Engineer: The target is bacterial ribosome-binding factor A, which helps the small ribosomal subunit mature. We start with a 93-residue minibinder.

Target: MSRSARVGDLLIEELSDLLLREIKDPRIGFVTITEAEVSDDLRHARVYVVTHETGEERQRTLEGLQSARSYLRAALGRRLRLRYIPELTFCIDETLERGLRIHEILKSLETGEKLDGQGS

Starting binder: SRFLAELIKRVLRRYIESGGEDEALREELIRLARELIRRMGAEGIEFRFLLRSGRPLLAQISAKQIEGFLAFVKKNAEQLEIKSVRPVLPYHQ

The predicted pose of the binder on its target:
Amino acid sequence: MSRSARVGDLLIEELSDLLLREIKDPRIGFVTITEAEVSDDLRHARVYVVTHETGEERQRTLEGLQSARSYLRAALGRRLRLRYIPELTFCIDETLERGLRIHEILKSLETGEKLDGQGS
Amino acid sequence: SRFLAELIKRVLRRYIESGGEDEALREELIRLARELIRRMGAEGIEFRFLLRSGRPLLAQISAKQIEGFLAFVKKNAEQLEIKSVRPVLPYHQ
Repeated sequence: MSRSARVGDLLIEELSDLLLREIKDPRIGFVTITEAEVSDDLRHARVYVVTHETGEERQRTLEGLQSARSYLRAALGRRLRLRYIPELTFCIDETLERGLRIHEILKSLETGEKLDGQGS
Repeated sequence: SRFLAELIKRVLRRYIESGGEDEALREELIRLARELIRRMGAEGIEFRFLLRSGRPLLAQISAKQIEGFLAFVKKNAEQLEIKSVRPVLPYHQ
């Protein structure tokens, strides 16, 4: 496991805890972190989140997370023994949505595979 | 206590197996989750899942996020396997 991957795992655990305990922004609904991609130089982290929200509710949650970045980074500095705490960027994790779409495609192929997909 | 967290885990597993369609299980989960938080004086609840891909997923929720969490579980039921449920206790307990 690379150092950037280990830092990513630490960020998931520590940010999840900070969001629960210390962030009270009413814009932020249910959200959870699925992945933290840390750059090779350890200076930047893209933090992927999921929620059930769509449209304006989702956007407000992202705005709340964005407004909390400076506070979260400072709090991470108090918790982690890193020379530099990565700058944070929050993004919606569309991989889980794509996985569900792929599962639906595979499921439809299983039910129709004997009729549609076997002729080739 | 550990019994209540284990009960939540079992009821959540059944809720997931129903594809998030069982409203009675949803209402029971809301009640049980609130009770766990209240009884333990907890900040919230930690849920650890295994995704179909084999990757772990950590969700930590406050009491106000219980309904949103269950909506997320319903939306993703086919990808989730519940592995553990624990209260998140205050730092100085």

Where is the site?

Analyst: It spans the target's strand around T32 and T34, loop residues F30 and H52, the helix carrying E13, D17, L20 and R21, and another carrying L96 and H103. All structures and binding outcomes here are computed predictions, not measurements. Each variant alters the reference, the best binder so far.

Engineer: Binder R48 forms a salt bridge with target E13, while Y91 hydrogen-bonds to target D17 and R79 and rests on R21. How do R48->I and Y91->K change binding?

Analyst: They erode predicted binding sharply. I48 loses the bridge. K91 pairs with target D17 but sits near positive R21 and R79. Either replacement could be responsible.

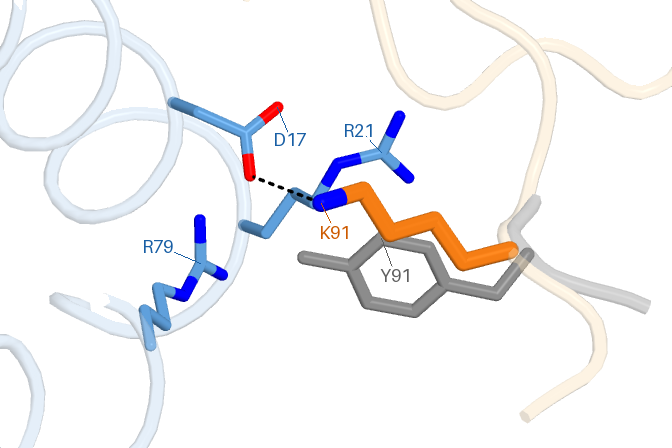
Y91->K beside target D17, R21 and R79, with the old side chain gray, the new orange and target residues blue. These views use one predicted model apiece and draw its polar contacts as dashes; a bond that most other predictions lack is treated as absent in the text.

Engineer: Binder A59 touches target T32, Q60 touches S16 and L20, and A71 touches H52; K64 has no steady partner. How do A59->P, Q60->N, K64->E and A71->M alter the interaction?

Analyst: The modeled interaction is greatly diminished, with no reliable placement. Proline may disrupt the binder's second strand, though it isn't isolated.

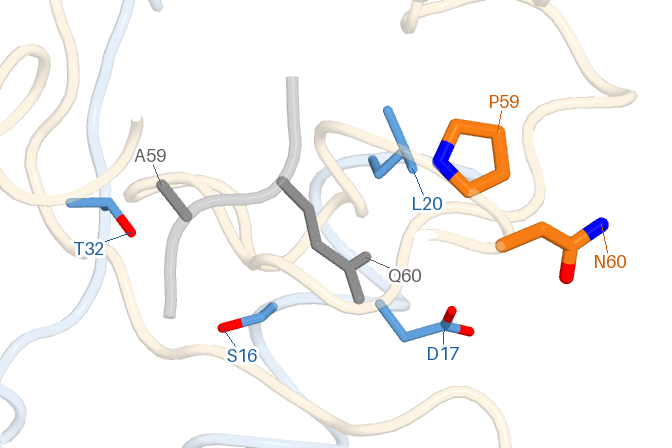
Q60->N and A59->P overlaid on the reference pose, near target S16, D17, L20 and T32.

Engineer: Binder E43 lies against target L20 and R21, L57 against T34, and I61 against F30; K75 pairs with E97 near R58. How does E43->R, L57->V, I61->V and K75->H stack up?

Analyst: Far behind the reference, as predicted. Both valines keep their partners, but R43 faces positive target R21 and H75 loses the salt bridge, so electrostatics may contribute.

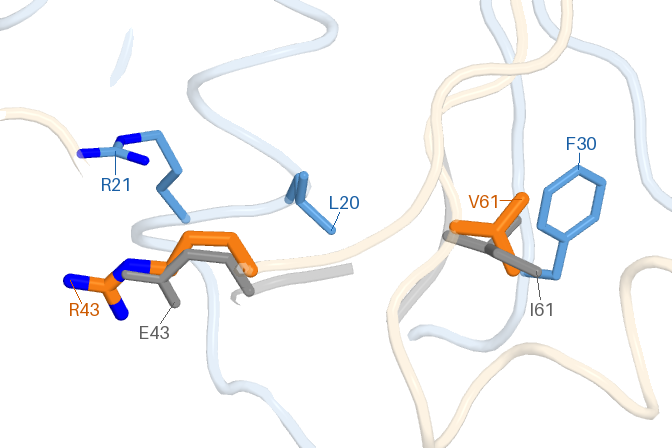
E43->R and I61->V with target L20, R21 and F30.

Engineer: Binder L51 grazes target L96, R52 hydrogen-bonds to H103, L58 meets E13 and T32, and Q60 meets S16 and L20. Do L51->A, R52->E, L58->E and Q60->A reduce binding?

Analyst: Yes, predicted binding falls steeply and the pose is uncertain. Smaller side chains and an acid near target E13 are plausible causes.

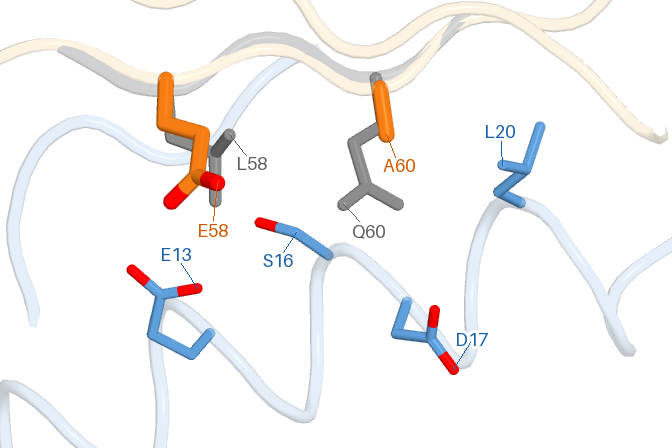
L58->E and Q60->A overlaid on the reference pose, near target E13, S16, D17 and L20.

Engineer: Binder A63 has no steady contact, and N76 touches target L96. What do A63->E and N76->H do?

Analyst: They boost predicted binding, and both enter the reference. E63 stays free, H76 still touches target L96, and binder R55 gains a hydrogen bond to target T34's backbone. The ring may cover the leucine better, but neither replacement is isolated.

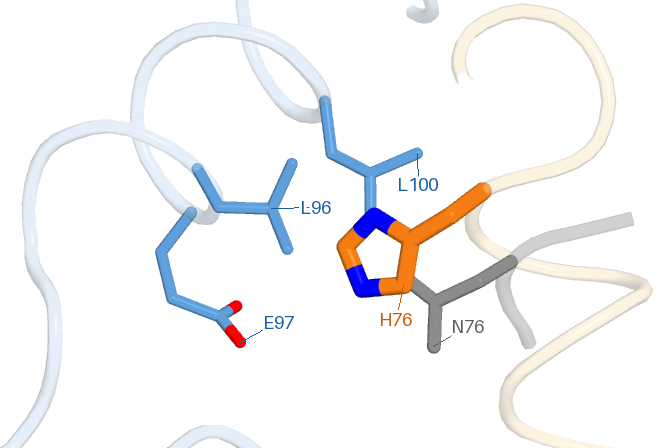
N76->H with target L96, E97 and L100.

Engineer: Binder E43 now pairs with target R21, L57 touches T34, F72 sits against F30, V50 and L96, and E78 hydrogen-bonds to H103. What about E43->D, L57->M, F72->Y and E78->L?

Analyst: The computed interaction is much diminished. The first three keep their partners, while L78 loses target H103. Tyrosine's hydroxyl may suit the oily patch poorly, but the cause is unresolved.

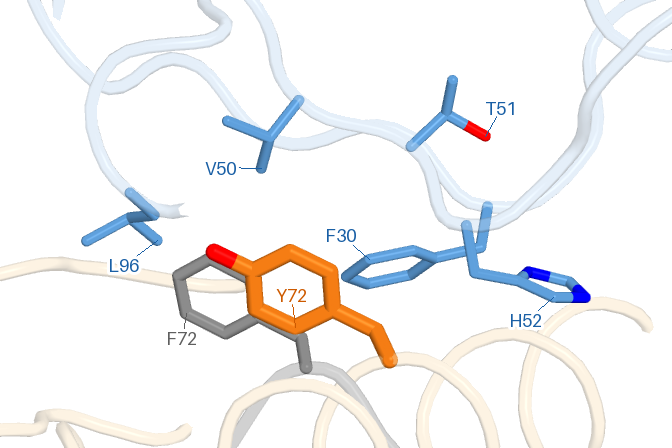
F72->Y with target F30, V50, T51, H52 and L96.

Engineer: How does Y91->L compare, replacing the hydrogen-bond partner of target D17 and R79?

Analyst: It is predicted far behind. Leucine keeps only the packing on target R21, so the missing hydroxyl probably matters in this reference.

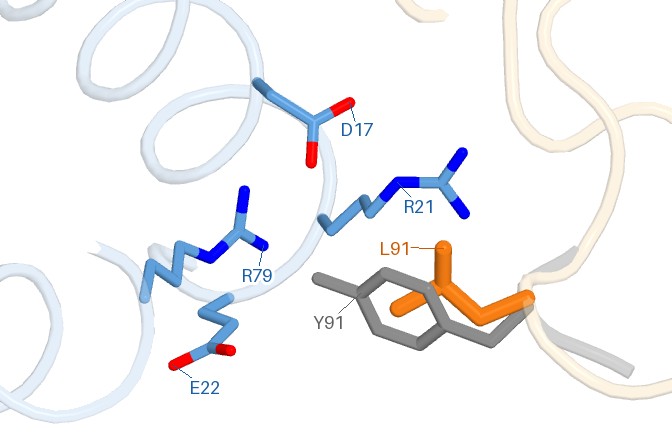
Y91->L with target D17, R21, E22 and R79.

Engineer: Does E43->P, at the salt bridge to target R21, reduce binding?

Analyst: Yes, heavily in the prediction. Proline only brushes target L20 and R21, and several binder contacts shift elsewhere. Lost charge and a distorted strand could both contribute.

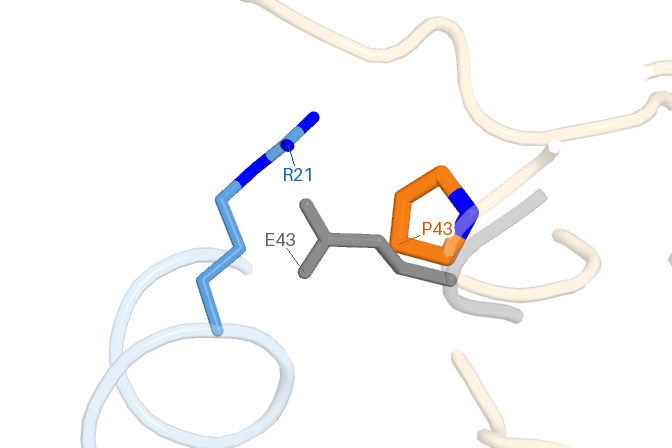
E43->P beside target R21.

Engineer: Binder E21 has no steady partner, E43 pairs with target R21, G44 grazes L20, and L57 touches T34. What do E21->K, E43->P, G44->S and L57->M do?

Analyst: They erode predicted binding severely, leaving no dependable pose. The proline, costly alone, may suffice to explain it.

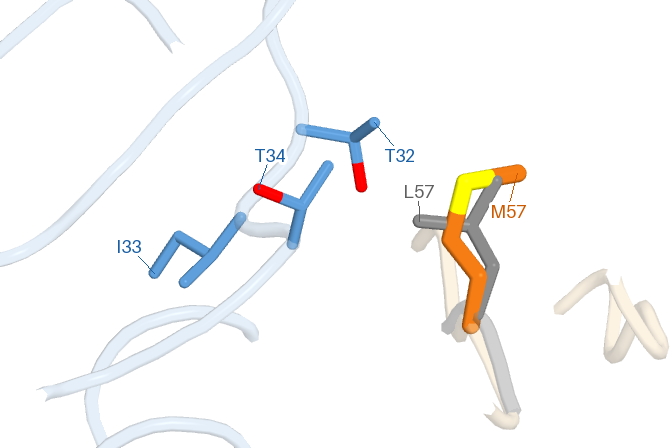
L57->M overlaid on the reference pose, near target T32, I33 and T34.

Engineer: Binder R48 pairs with target E13, L58 meets E13, S16 and T32, F69 touches F30, and A71 touches H52. How do R48->E, L58->H, F69->I and A71->I alter things?

Analyst: The predicted interaction is greatly diminished, and the placement is uncertain. Repulsion between binder E48 and target E13 is one candidate.

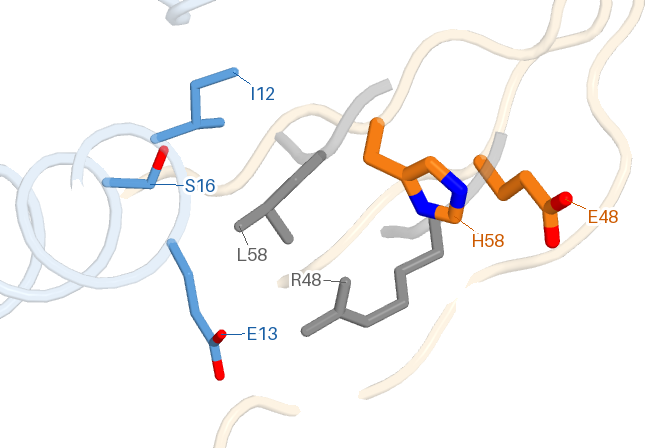
L58->H and R48->E near target I12, E13 and S16.

Engineer: How does Y91->E stack up, at the tyrosine linking target D17 and R79?

Analyst: Far behind in the model. Glutamate pairs with target R79 but approaches negative D17, and binder E78 loses target H103. With both charges nearby, this spot may suit neither acid nor base.

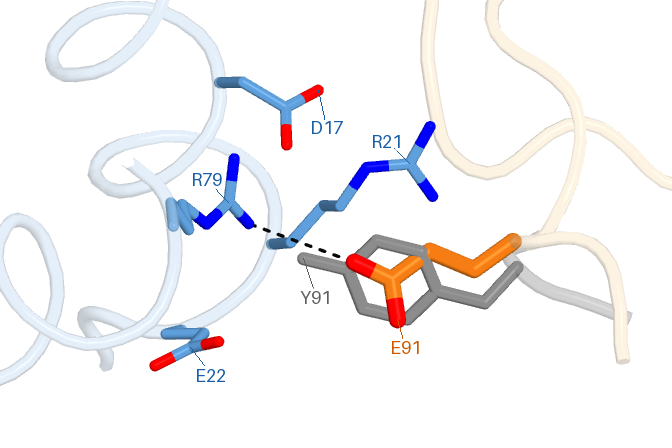
Y91->E with target D17, R21, E22 and R79.

Engineer: Binder E43 bridges to target R21, and L57 rests on T34. Do E43->Q and L57->F reduce binding?

Analyst: Yes, a large drop is predicted, with no trustworthy pose. Either the neutralized charge or the bulkier ring could be responsible.

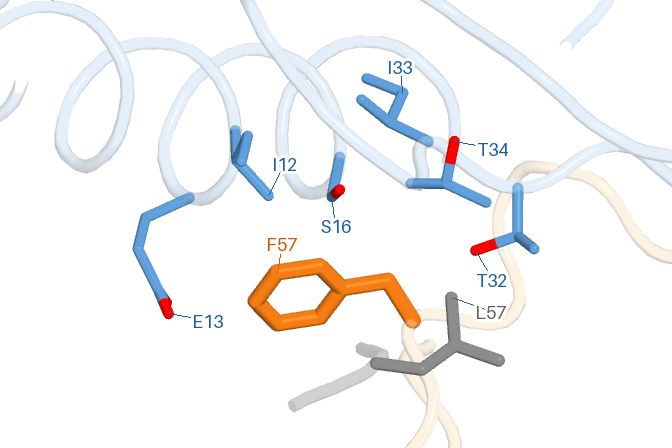
L57->F overlaid on the reference pose, near target I12, E13, S16, T32, I33 and T34.

Engineer: Binder A59 only grazes target T32 in this reference. What does A59->T do?

Analyst: It boosts predicted binding and joins the reference. Threonine hydrogen-bonds to target T32 and packs against it and F30, while binder F72 also reaches T32. Its branched shape suits strands, and its methyl and hydroxyl probably serve this mixed surface well.

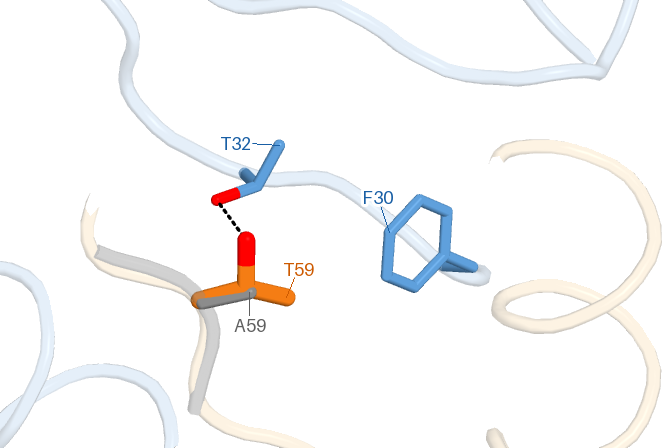
A59->T with target F30 and T32.

Engineer: How does L57->Q alter the interaction, where leucine lies on target T34?

Analyst: It is strongly diminished in the model, which finds no convincing pose. That suggests this position needs nonpolar packing.

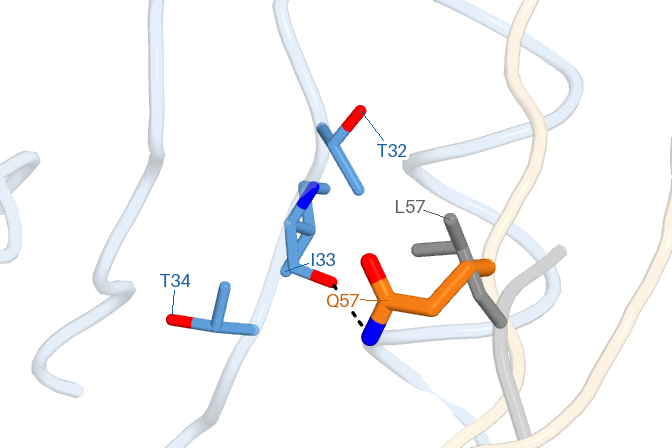
L57->Q near target T32, I33 and T34.

Engineer: Binder A33 has no steady contact, Q60 touches target S16 and L20, E78 engages H103 and K107, and Y91 bonds to D17 and R79. How does A33->S, Q60->L, E78->S and Y91->L compare?

Analyst: It is predicted ahead, and all four enter the reference. L60 covers target S16, D17 and L20, and binder R52 gains packing on target H103. S33 stays free, S78 only brushes the target, and L91 keeps just target R21. Since Y91->L alone was costly earlier, something probably compensates, perhaps L60's nonpolar packing.

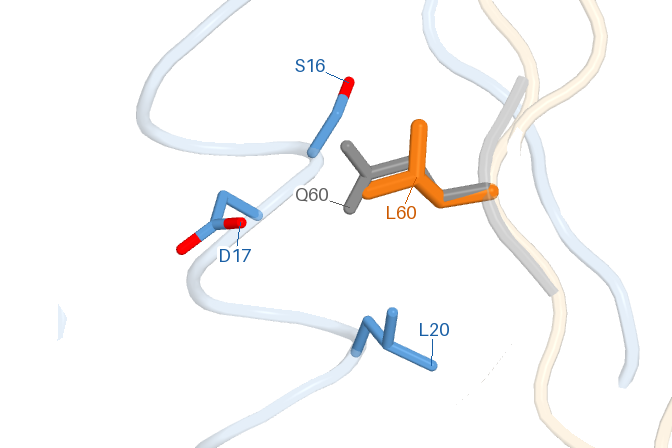
Q60->L with target S16, D17 and L20.

Engineer: Binder R55 now skims target T34 and E35. Does R55->K reduce binding?

Analyst: No, predicted binding holds, and the reference keeps arginine. Lysine skims target E35, so either base seems adequate at this edge.

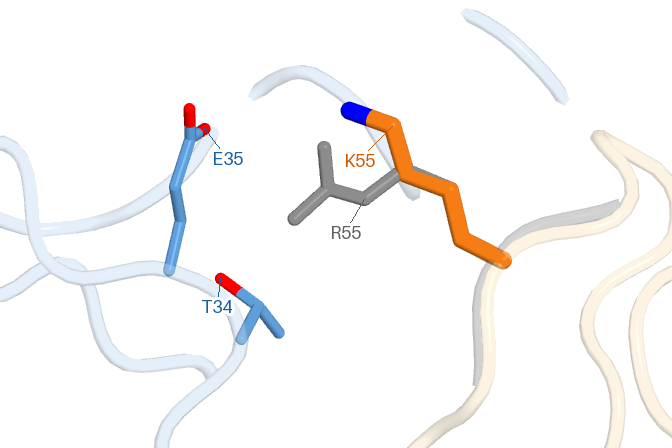
R55->K with target T34 and E35.

Engineer: Binder F69 rests on target F30, and A71 on H52. What do F69->L and A71->D do?

Analyst: They erode predicted binding sharply. Both keep their partners, but binder L51, R52 and Q65 lose packing. Losing the ring or adding a charge may shift the binder's helix.

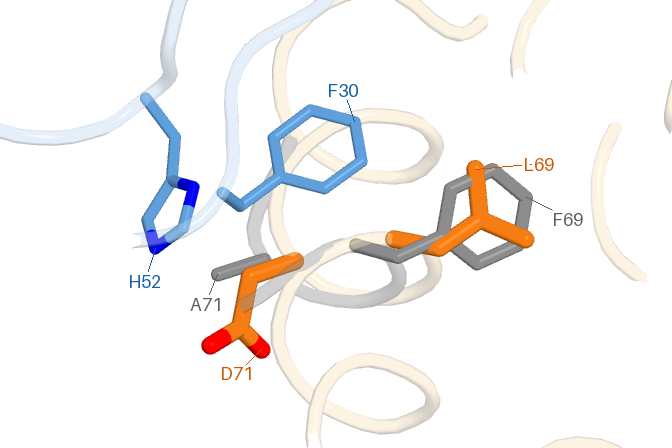
F69->L and A71->D with target F30 and H52.

Engineer: Binder Q65 hydrogen-bonds to target G29's backbone and touches F30, while V88 touches L20. How do Q65->E and V88->D alter the interaction?

Analyst: The computed interaction is greatly diminished, with no reliable pose. Glutamate lacks the amide's hydrogen-bond donor, and aspartate suits a leucine neighbor poorly; either might explain it.

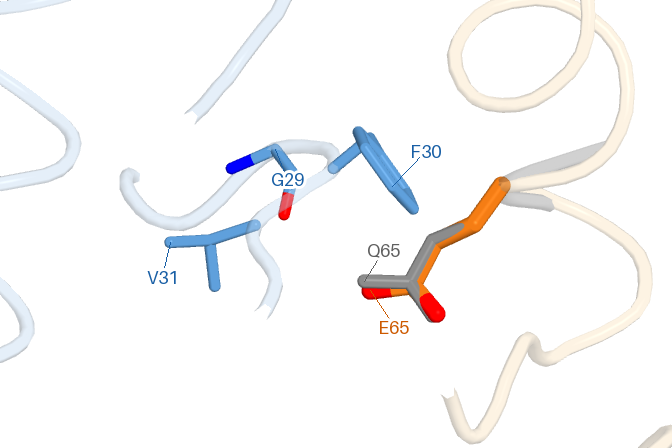
Q65->E overlaid on the reference pose, near target G29, F30 and V31.

Engineer: Binder R55 skims target T34 and E35, and L60 covers S16, D17 and L20. How does R55->S with L60->V stack up?

Analyst: Behind, by prediction. S55 has no steady contact, and shorter V60 misses target D17. Lost reach at either position may matter.

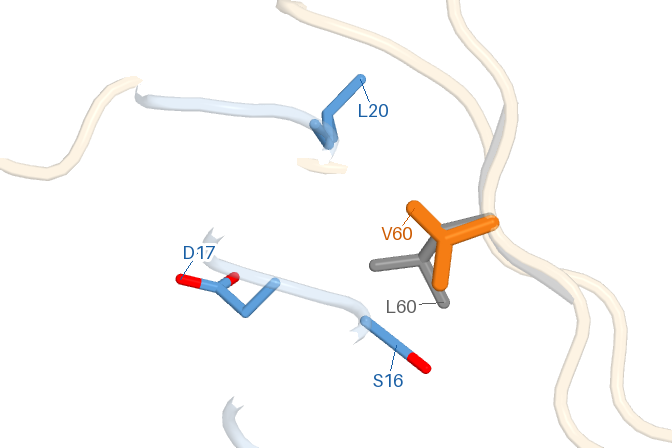
L60->V with target S16, D17 and L20.

Engineer: Which design is best overall, and what does this target want?

Analyst: The reference carrying A33->S, A59->T, Q60->L, A63->E, N76->H, E78->S and Y91->L. It is predicted to bind far better than the start, with a confidently modeled interface.

Final binder: SRFLAELIKRVLRRYIESGGEDEALREELIRLSRELIRRMGAEGIEFRFLLRSGRPLLTLISEKQIEGFLAFVKKHASQLEIKSVRPVLPLHQ

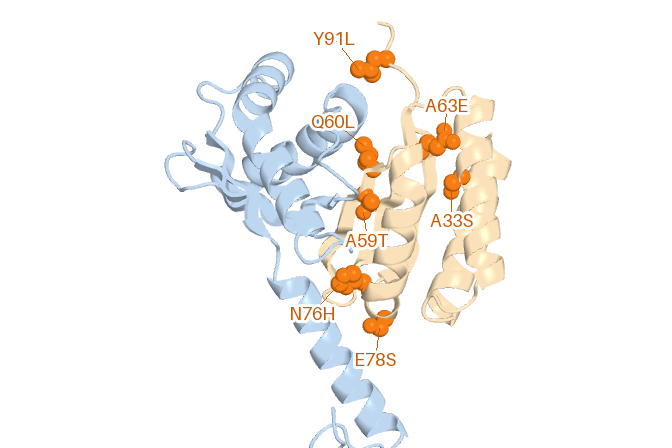
The final complex, target pale blue and binder pale orange, with side chains that differ from the start as orange spheres.

Analyst: The predictions favor a binder strand with leucine at 57 against target T34, threonine at 59 against T32 and F30, and leucine at 60 against L20. Binder I61, F69 and F72 cover target F30, with F72 also reaching V50 and L96. Around them, binder E43, R48 and K75 pair with target R21, E13 and E97, and Q65 bonds to target G29's backbone. Many of these preferences rest on grouped replacements, so they are tentative.

The predictions argue against proline in the contacting strands, glutamine at binder 57, like charges facing each other, and charge at binder 91, where leucine appears only in a favorable combination.